# Designing a minibinder for a Nitrospirota DUF3489 protein

The target is a DUF3489 domain-containing protein from Nitrospirota.

Target sequence: MAQHTPVEDQVIDLLHRAHTCDLEEVTRTCTKLTWNQVFLAVDRMSRSGEILLMPRGRGIYTLTFPHRQEGRPDRRSLPS

Starting binder: SRKEIRKAILEAAKLYSKHGEPGIDEIASNLKSQGFSDSQIFFILRNIRDAMVKGKSIEEAVSIILKELEQQ

Predicted structure:
């Protein structure tokens, strides 16, 4: 669970600093990562539930950490 | 146009079917040149991968992706 690739660490670090960011911000900020590296990292972490990938409309996805309270597996307010 | 978007997604699905993950950078580059955002490309690729894992045809994958993009 705590074993992340260096690519995943960079995405996690960015998200800690930004609280939320869109996918364009990740690719723009992490300039040493290829698109493939960002895609695979975000895809893996979102499927595992370590981050949330939220469609915001207009073709924009945002990334955030899950806000989990015990007893609410899927019905949370997202970063609102 | 819808036809151009469909064609772009179809070509992405064909490349992914042929190359798998090694093809992702080429697919992303092609889609960027056609005006797709990083979020749109992410969505397209994620859904192509999911469709292929589930054994769906390329045409089914393209149809699903078009429908979802139109809802965005």
């Amino acid at each position: 669970m705590a074993q992340h690739t260096p690519v995943e660490d960079q995405v996690i670090d960015l998200l800690h600093r930004a609280h939320t960011c869109d996918l364009e911000e990740v690719t723009r900020t992490c300039t040493k990562l290829t698109w493939n590296q960002v895609f695979l990292a975000v895809d893996r972490m979102s499927r595992s539930g370590e981050i949330l990938l939220m469609p915001r409309g207009r073709g924009i996805y945002t990334l955030t950490f899950p806000h989990r309270q015990e007893g609410r597996p899927d019905r949370r307010s997202l970063p609102s | 146009s819808r036809k151009e978007i469909r064609k772009a997604i179809l070509e992405a699905a064909k490349l992914y079917s042929k190359h798998g993950e090694p093809g992702i950078d080429e697919i992303a580059s092609n889609l960027k040149s056609q005006g797709f955002s990083d979020s749109q490309i992410f969505f397209i690729l994620r859904n192509i991968r999911d469709a292929m894992v589930k054994g769906k045809s390329i045409e089914e994958a393209v149809s699903i992706i078009l429908k979802e993009l139109e809802q965005q």

All structures and binding effects here are computed predictions, with nothing measured experimentally.

## Trial 1

Are K32R and D38G a good or bad idea for predicted binding? Binder Lys32 grazes target Trp35, while binder Asp38 packs against target Glu24 and hydrogen-bonds to Thr27 and Trp35.

A bad idea: predicted binding drops, and the starting design remains the running best. Arg32 has no steady contact, and Gly38 only brushes target Leu23, Glu24 and Trp35. Glycine may leave this spot underfilled, although either substitution could be responsible.

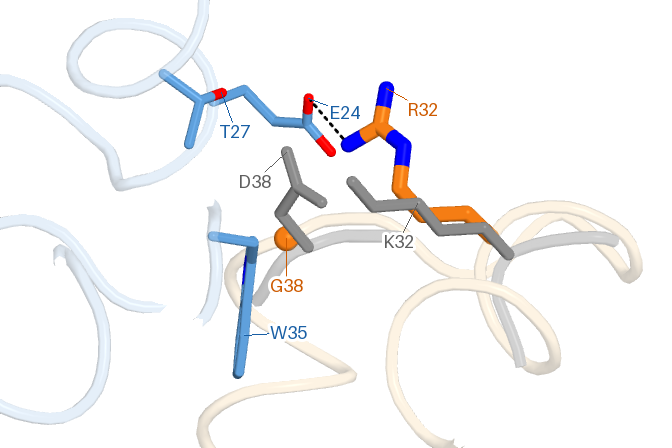
D38G and K32R near target Glu24, Thr27 and Trp35, with old side chains gray, new ones orange and target residues blue. These views use one predicted model apiece and draw its polar contacts as dashes; only those that persist from model to model count as bonds in the text.

## Trial 2

Would adding K18R and E21V improve the running best? Binder Lys18 has no steady target contact, and Glu21 lightly touches target Asn36 and Leu40.

Yes, the prediction improves, and both carry forward. Arg18 stays off the interface, while Val21 packs against target Leu40. A nonpolar side chain plausibly suits that leucine better than a carboxylate, though the substitutions are not tested separately.

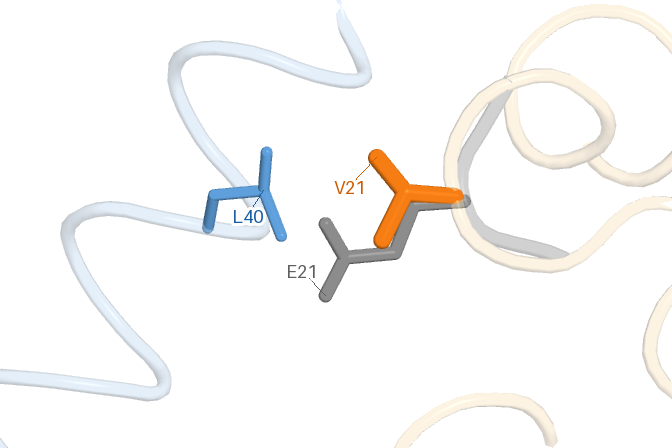
E21V beside target Leu40.

## Trial 3

Are D38A and Q40N beneficial, detrimental or neutral? Binder Asp38 now rests against target Leu23 and the similarly charged Glu24, hydrogen-bonding to Glu24, Thr27 and Trp35. Binder Gln40 grazes target Gly59.

Beneficial, by prediction, and both join the running best. Ala38 packs against target Leu23, Glu24 and Trp35, binder Arg46 gains contact with target Phe39, and Asn40 still only grazes Gly59. Removing charge repulsion while keeping a methyl group may outweigh the lost hydrogen bonds, although Q40N could contribute.

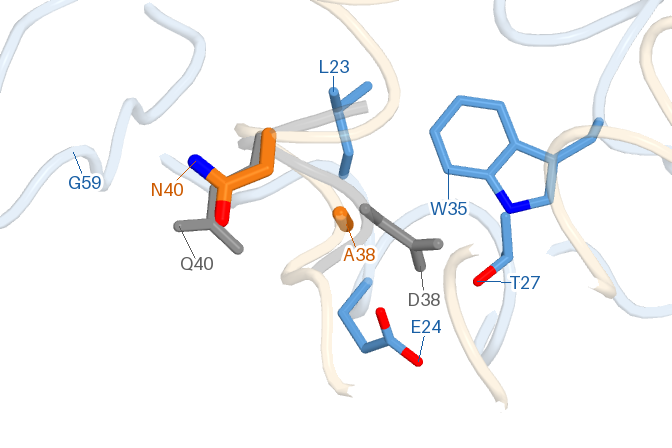
D38A and Q40N with target Leu23, Glu24, Thr27, Trp35 and Gly59.

## Trial 4

In which direction do I41M and L45F push binding? On binder helix 3, Ile41 and Leu45 both lean on target Trp35, and Leu45 also meets Phe39.

Sharply downward in the prediction, so neither is kept. Met41 and Phe45 touch the same partners, leaving the loss unexplained by contacts alone. The longer or bulkier side chains may fit these aromatic rings less well.

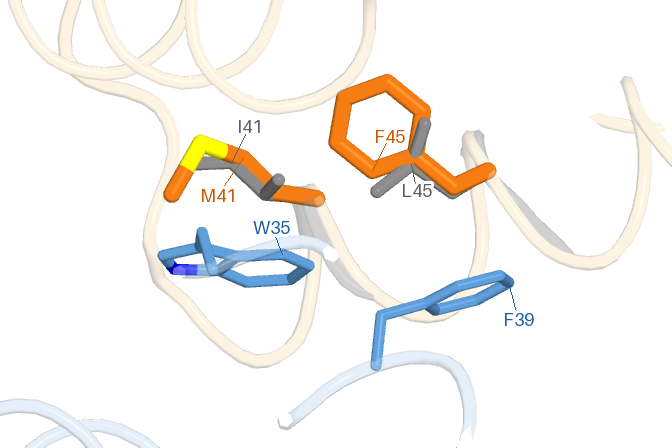
L45F and I41M against target Trp35 and Phe39.

## Trial 5

Is it a good idea to try I41V with Q72F? Binder Ile41 packs against target Trp35, and the terminal Gln72 against target Gly59.

No, predicted affinity falls steeply, and both are dropped. Val41 still reaches Trp35, while Phe72 lies against target Arg58 instead. Valine may cover the tryptophan less fully, or the altered terminus may be at fault.

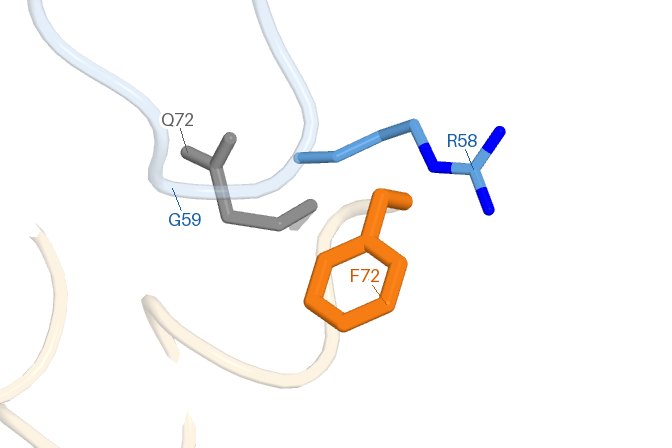
Q72F near target Arg58 and Gly59, with the old binder laid onto the new pose.

## Trial 6

Would a variant with F43A and D50E improve on the running best? Binder Phe43 rests on target Tyr61, and binder Asp50 forms a salt bridge with target Arg47.

No, it is a large predicted setback and is discarded. Ala43 still touches Tyr61 and Glu50 keeps the bridge. Binder Ser39 gains a hydrogen bond to target Glu24, and binder Gln72 meets target Arg58. The lost aromatic surface at position 43 is the likelier cause.

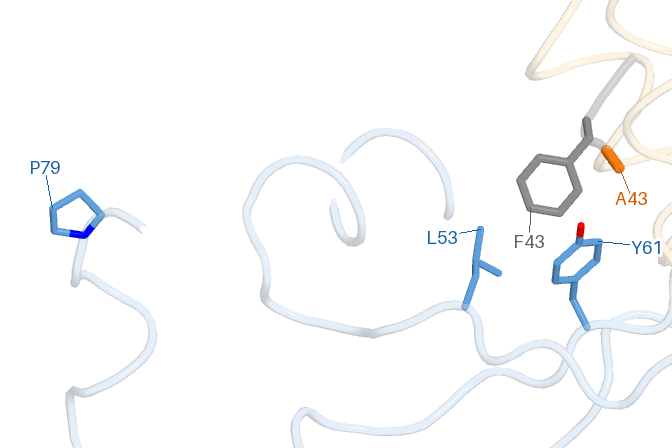
F43A with target Leu53, Tyr61 and Pro79.

## Trial 7

Which label fits F43L with L45F: beneficial, detrimental or neutral? Binder Phe43 contacts target Tyr61, while binder Leu45 contacts target Trp35 and Phe39.

Strongly detrimental, as modelled, so the running best stands. Both new residues keep those partners, but binder Phe42 loses target Trp35 and binder Arg46 loses target Phe39. Helix 3 may sit differently. L45F has now appeared in two steep declines, though never alone.

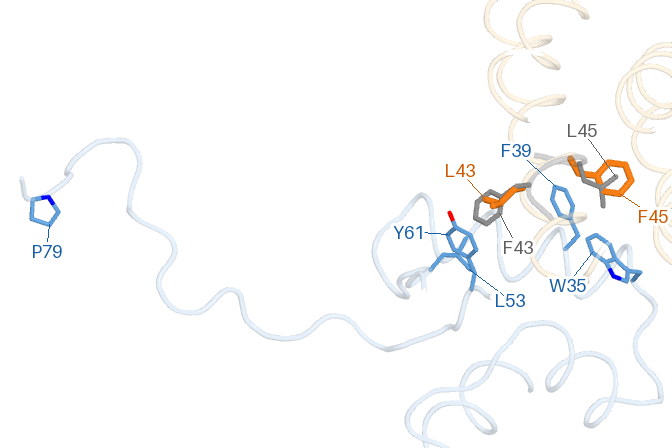
L45F and F43L with target Trp35, Phe39, Leu53 and Tyr61.

## Trial 8

Which way does A38G move binding? Binder Ala38 nestles against target Leu23, Glu24 and Trp35.

Far downward, by prediction, and alanine stays. Gly38 makes just a backbone hydrogen bond to target Glu24. This single substitution isolates the value of the methyl group, which probably both fills a small hollow and steadies helix 3.

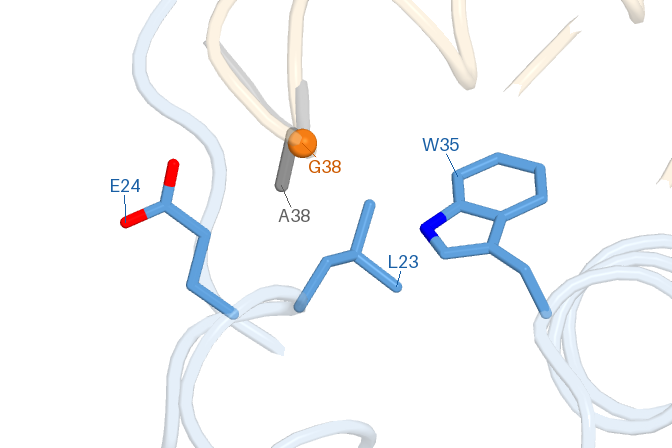
A38G beside target Leu23, Glu24 and Trp35.

## Trial 9

Is I65V a good or bad idea? Binder Ile65, in helix 4, has no steady contact with the target.

A good idea: predicted affinity rises, and Val65 enters the running best. It makes no steady target contact either, and binder Gln72 stops packing against target Gly59. The contacts do not explain the gain, which might come from the binder's internal packing.

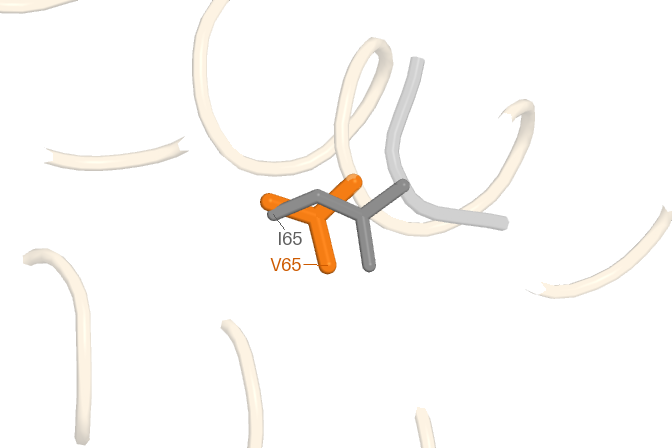
I65V, with no target residue close enough to draw.

## Trial 10

Would the running best be better with K32N and F43P? Binder Lys32 has no lasting target contact, while Phe43 now packs against target Leu53 and Tyr61.

No, the prediction is much worse, and neither is retained. Asn32 remains off the interface, and Pro43 scarcely reaches Tyr61. Binder Asp25 loses a hydrogen bond to target Asn36, while binder Val21 trades packing there for a backbone hydrogen bond. Proline probably sacrifices the ring's packing and distorts helix 3.

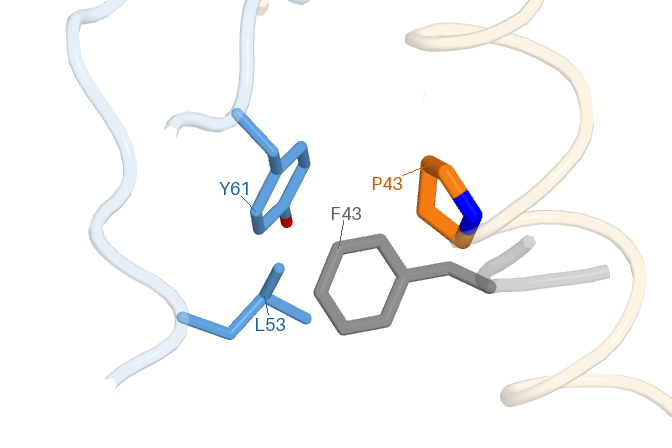
F43P near target Leu53 and Tyr61.

## Trial 11

Should L45M with D50Y be called beneficial, detrimental or neutral? Binder Leu45 spans target Trp35 and Phe39, and binder Asp50 pairs with target Arg47.

Highly detrimental to predicted binding, so both are set aside. Met45 reaches only Phe39, and the uncharged Tyr50 has no steady partner. Binder Val21 and Asp25 also lose contacts with target Asn36. Reduced tryptophan packing and the missing salt bridge could both matter.

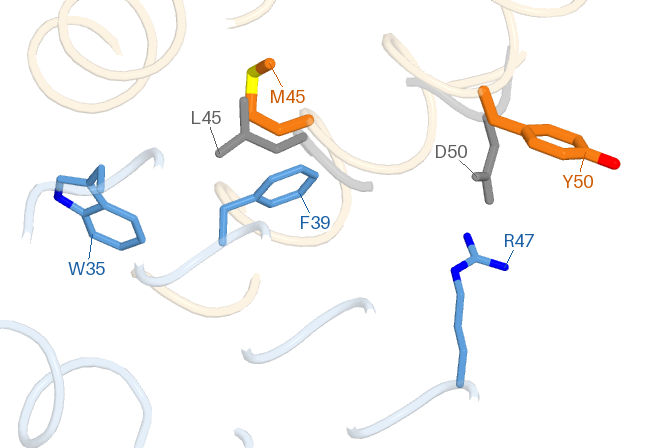
L45M and D50Y with target Trp35, Phe39 and Arg47.

## Trial 12

Where do V21T and F42Y send binding? Binder Val21 touches target Asn36 and Leu40, while binder Phe42 sits among target Leu23, Phe39, Val42, Asp43 and Leu53.

Steeply downward in the model, and neither carries forward. Thr21 keeps Leu40 and hydrogen-bonds to Asn36 through its backbone, but binder Asp25 loses contacts with Asn36. Tyr42 keeps the old neighbors and adds target Trp35. Burying a hydroxyl in this mostly nonpolar pocket may be costly, though V21T could share the blame.

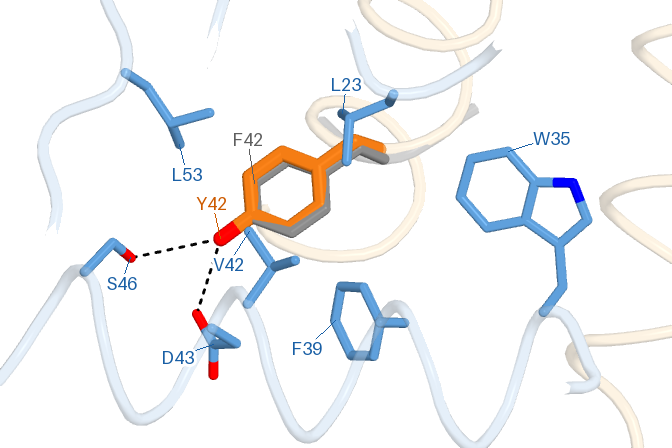
F42Y among target Leu23, Trp35, Phe39, Val42, Asp43, Ser46 and Leu53.

## Trial 13

Are D25H and F42H a good idea? Binder Asp25 hydrogen-bonds to target Asn36 and to the backbone of Trp35 and Asn36. Binder Phe42 fills the pocket lined by target Leu23, Phe39 and Leu53.

A bad one: predicted binding drops heavily, and both are rejected. The binder cannot be placed reliably, so its new contacts are unknown. Histidine may be a poor stand-in for the carboxylate at 25, too polar for the pocket at 42, or both.

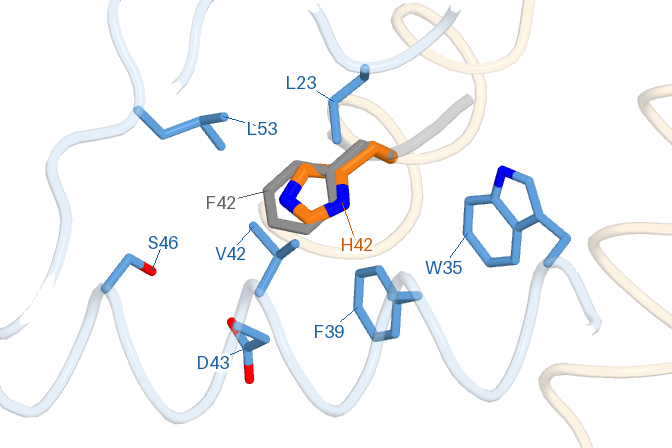
F42H with target Leu23, Trp35, Phe39, Val42, Asp43, Ser46 and Leu53.

## Trial 14

Would R46M improve the running best? Binder Arg46 forms a salt bridge with target Asp43, hydrogen-bonds to Ser46, and packs against Phe39 and the positively charged Arg47.

No, it is a major predicted setback, and arginine stays. No trustworthy binding arrangement emerges. Methionine can supply neither the salt bridge nor comparable hydrogen bonding, which probably matter more than any repulsion from target Arg47.

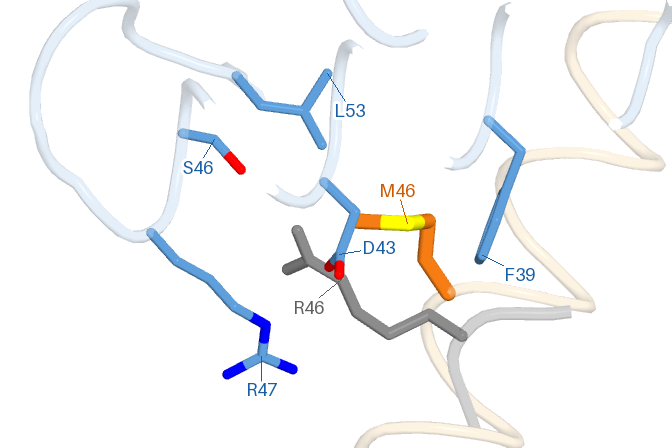
R46M with target Phe39, Asp43, Ser46, Arg47 and Leu53.

## Trial 15

Is the pairing of D25S and Q72Y beneficial, detrimental or neutral? Binder Asp25 hydrogen-bonds to target Trp35 and Asn36, while binder Gln72 brushes target Tyr61.

Severely detrimental in the prediction, so the running best is unchanged. Ser25 bonds to Asn36 but loses the Trp35 backbone. Tyr72 packs against Tyr61 and forms a backbone hydrogen bond with target Gly59. Aspartate's charge may suit the start of the target's helix better than serine, but Q72Y could also be responsible.

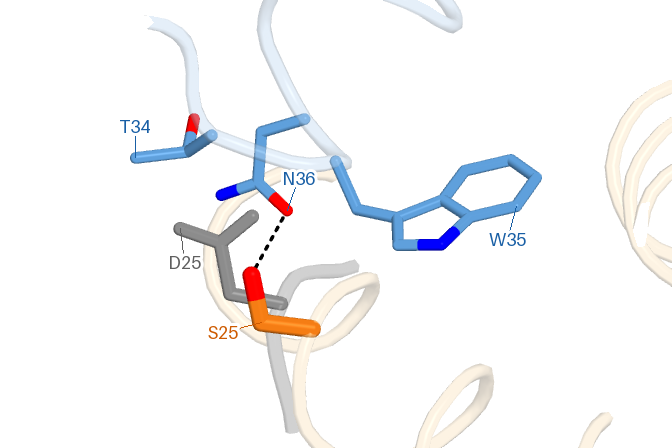
D25S near target Thr34, Trp35 and Asn36.

## Trial 16

In which direction do K3R and E70A push binding? Binder Lys3, in helix 1, and Glu70, in helix 4, have no steady target contacts.

Neither way: predicted binding stays about level, and they are not adopted. Arg3 and Ala70 also stay off the interface, which probably explains the small effect.

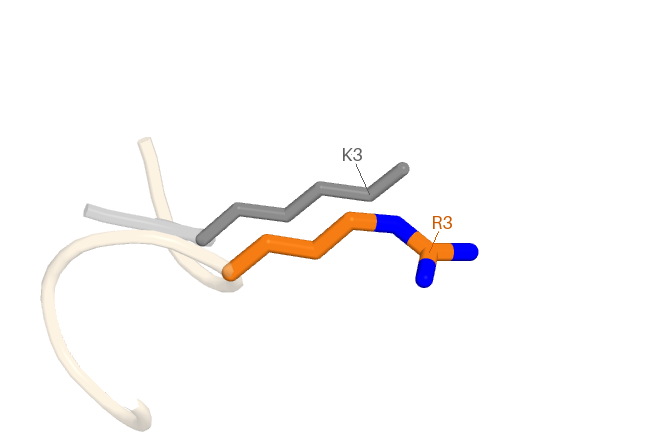
K3R, with no target residue near enough to draw.

## What the predictions favor

The overall best design comes from trial 9 and carries K18R, E21V, D38A, Q40N and I65V. It is predicted to bind far better than the start, with a confidently modelled interface.

Final binder: SRKEIRKAILEAAKLYSRHGVPGIDEIASNLKSQGFSASNIFFILRNIRDAMVKGKSIEEAVSIVLKELEQQ

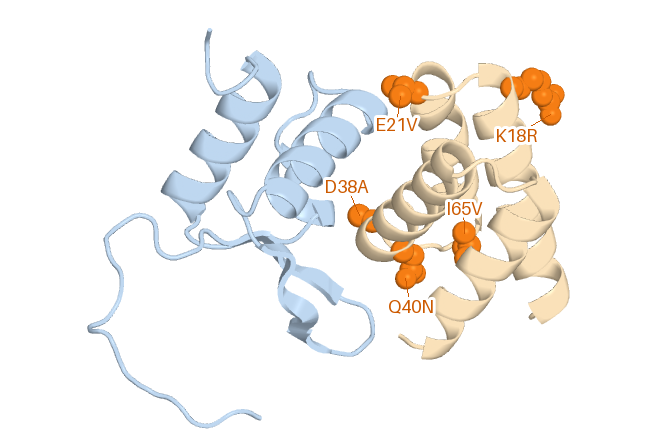
The final complex, with the target pale blue, the binder pale orange and side chains that differ from the start as orange spheres.

The predictions favor a closely fitted nonpolar face on binder helix 3. It has alanine at 38 beside target Leu23 and Glu24, Ile41 and Leu45 against target Trp35, Phe42 in the pocket by target Phe39, and Phe43 on target Leu53 and Tyr61. Helix 2 adds Val21 against target Leu40, with Ile24 and Ala28 on target Trp35.

Polar contacts surround this face. Binder Asp25 and Ser39 hydrogen-bond to the target backbone, binder Arg46 and Arg49 pair with target Asp43, and binder Asp50 pairs with target Arg47.

The clearest things to avoid are glycine at binder position 38 and replacing Arg46 with methionine, since each is tested alone. Paired substitutions also argue, less directly, against an acid at 38, polar rings at 42, losing the ring at 43, reshaping 41 or 45, removing the charge at 25 or 50, and an aromatic residue at 72.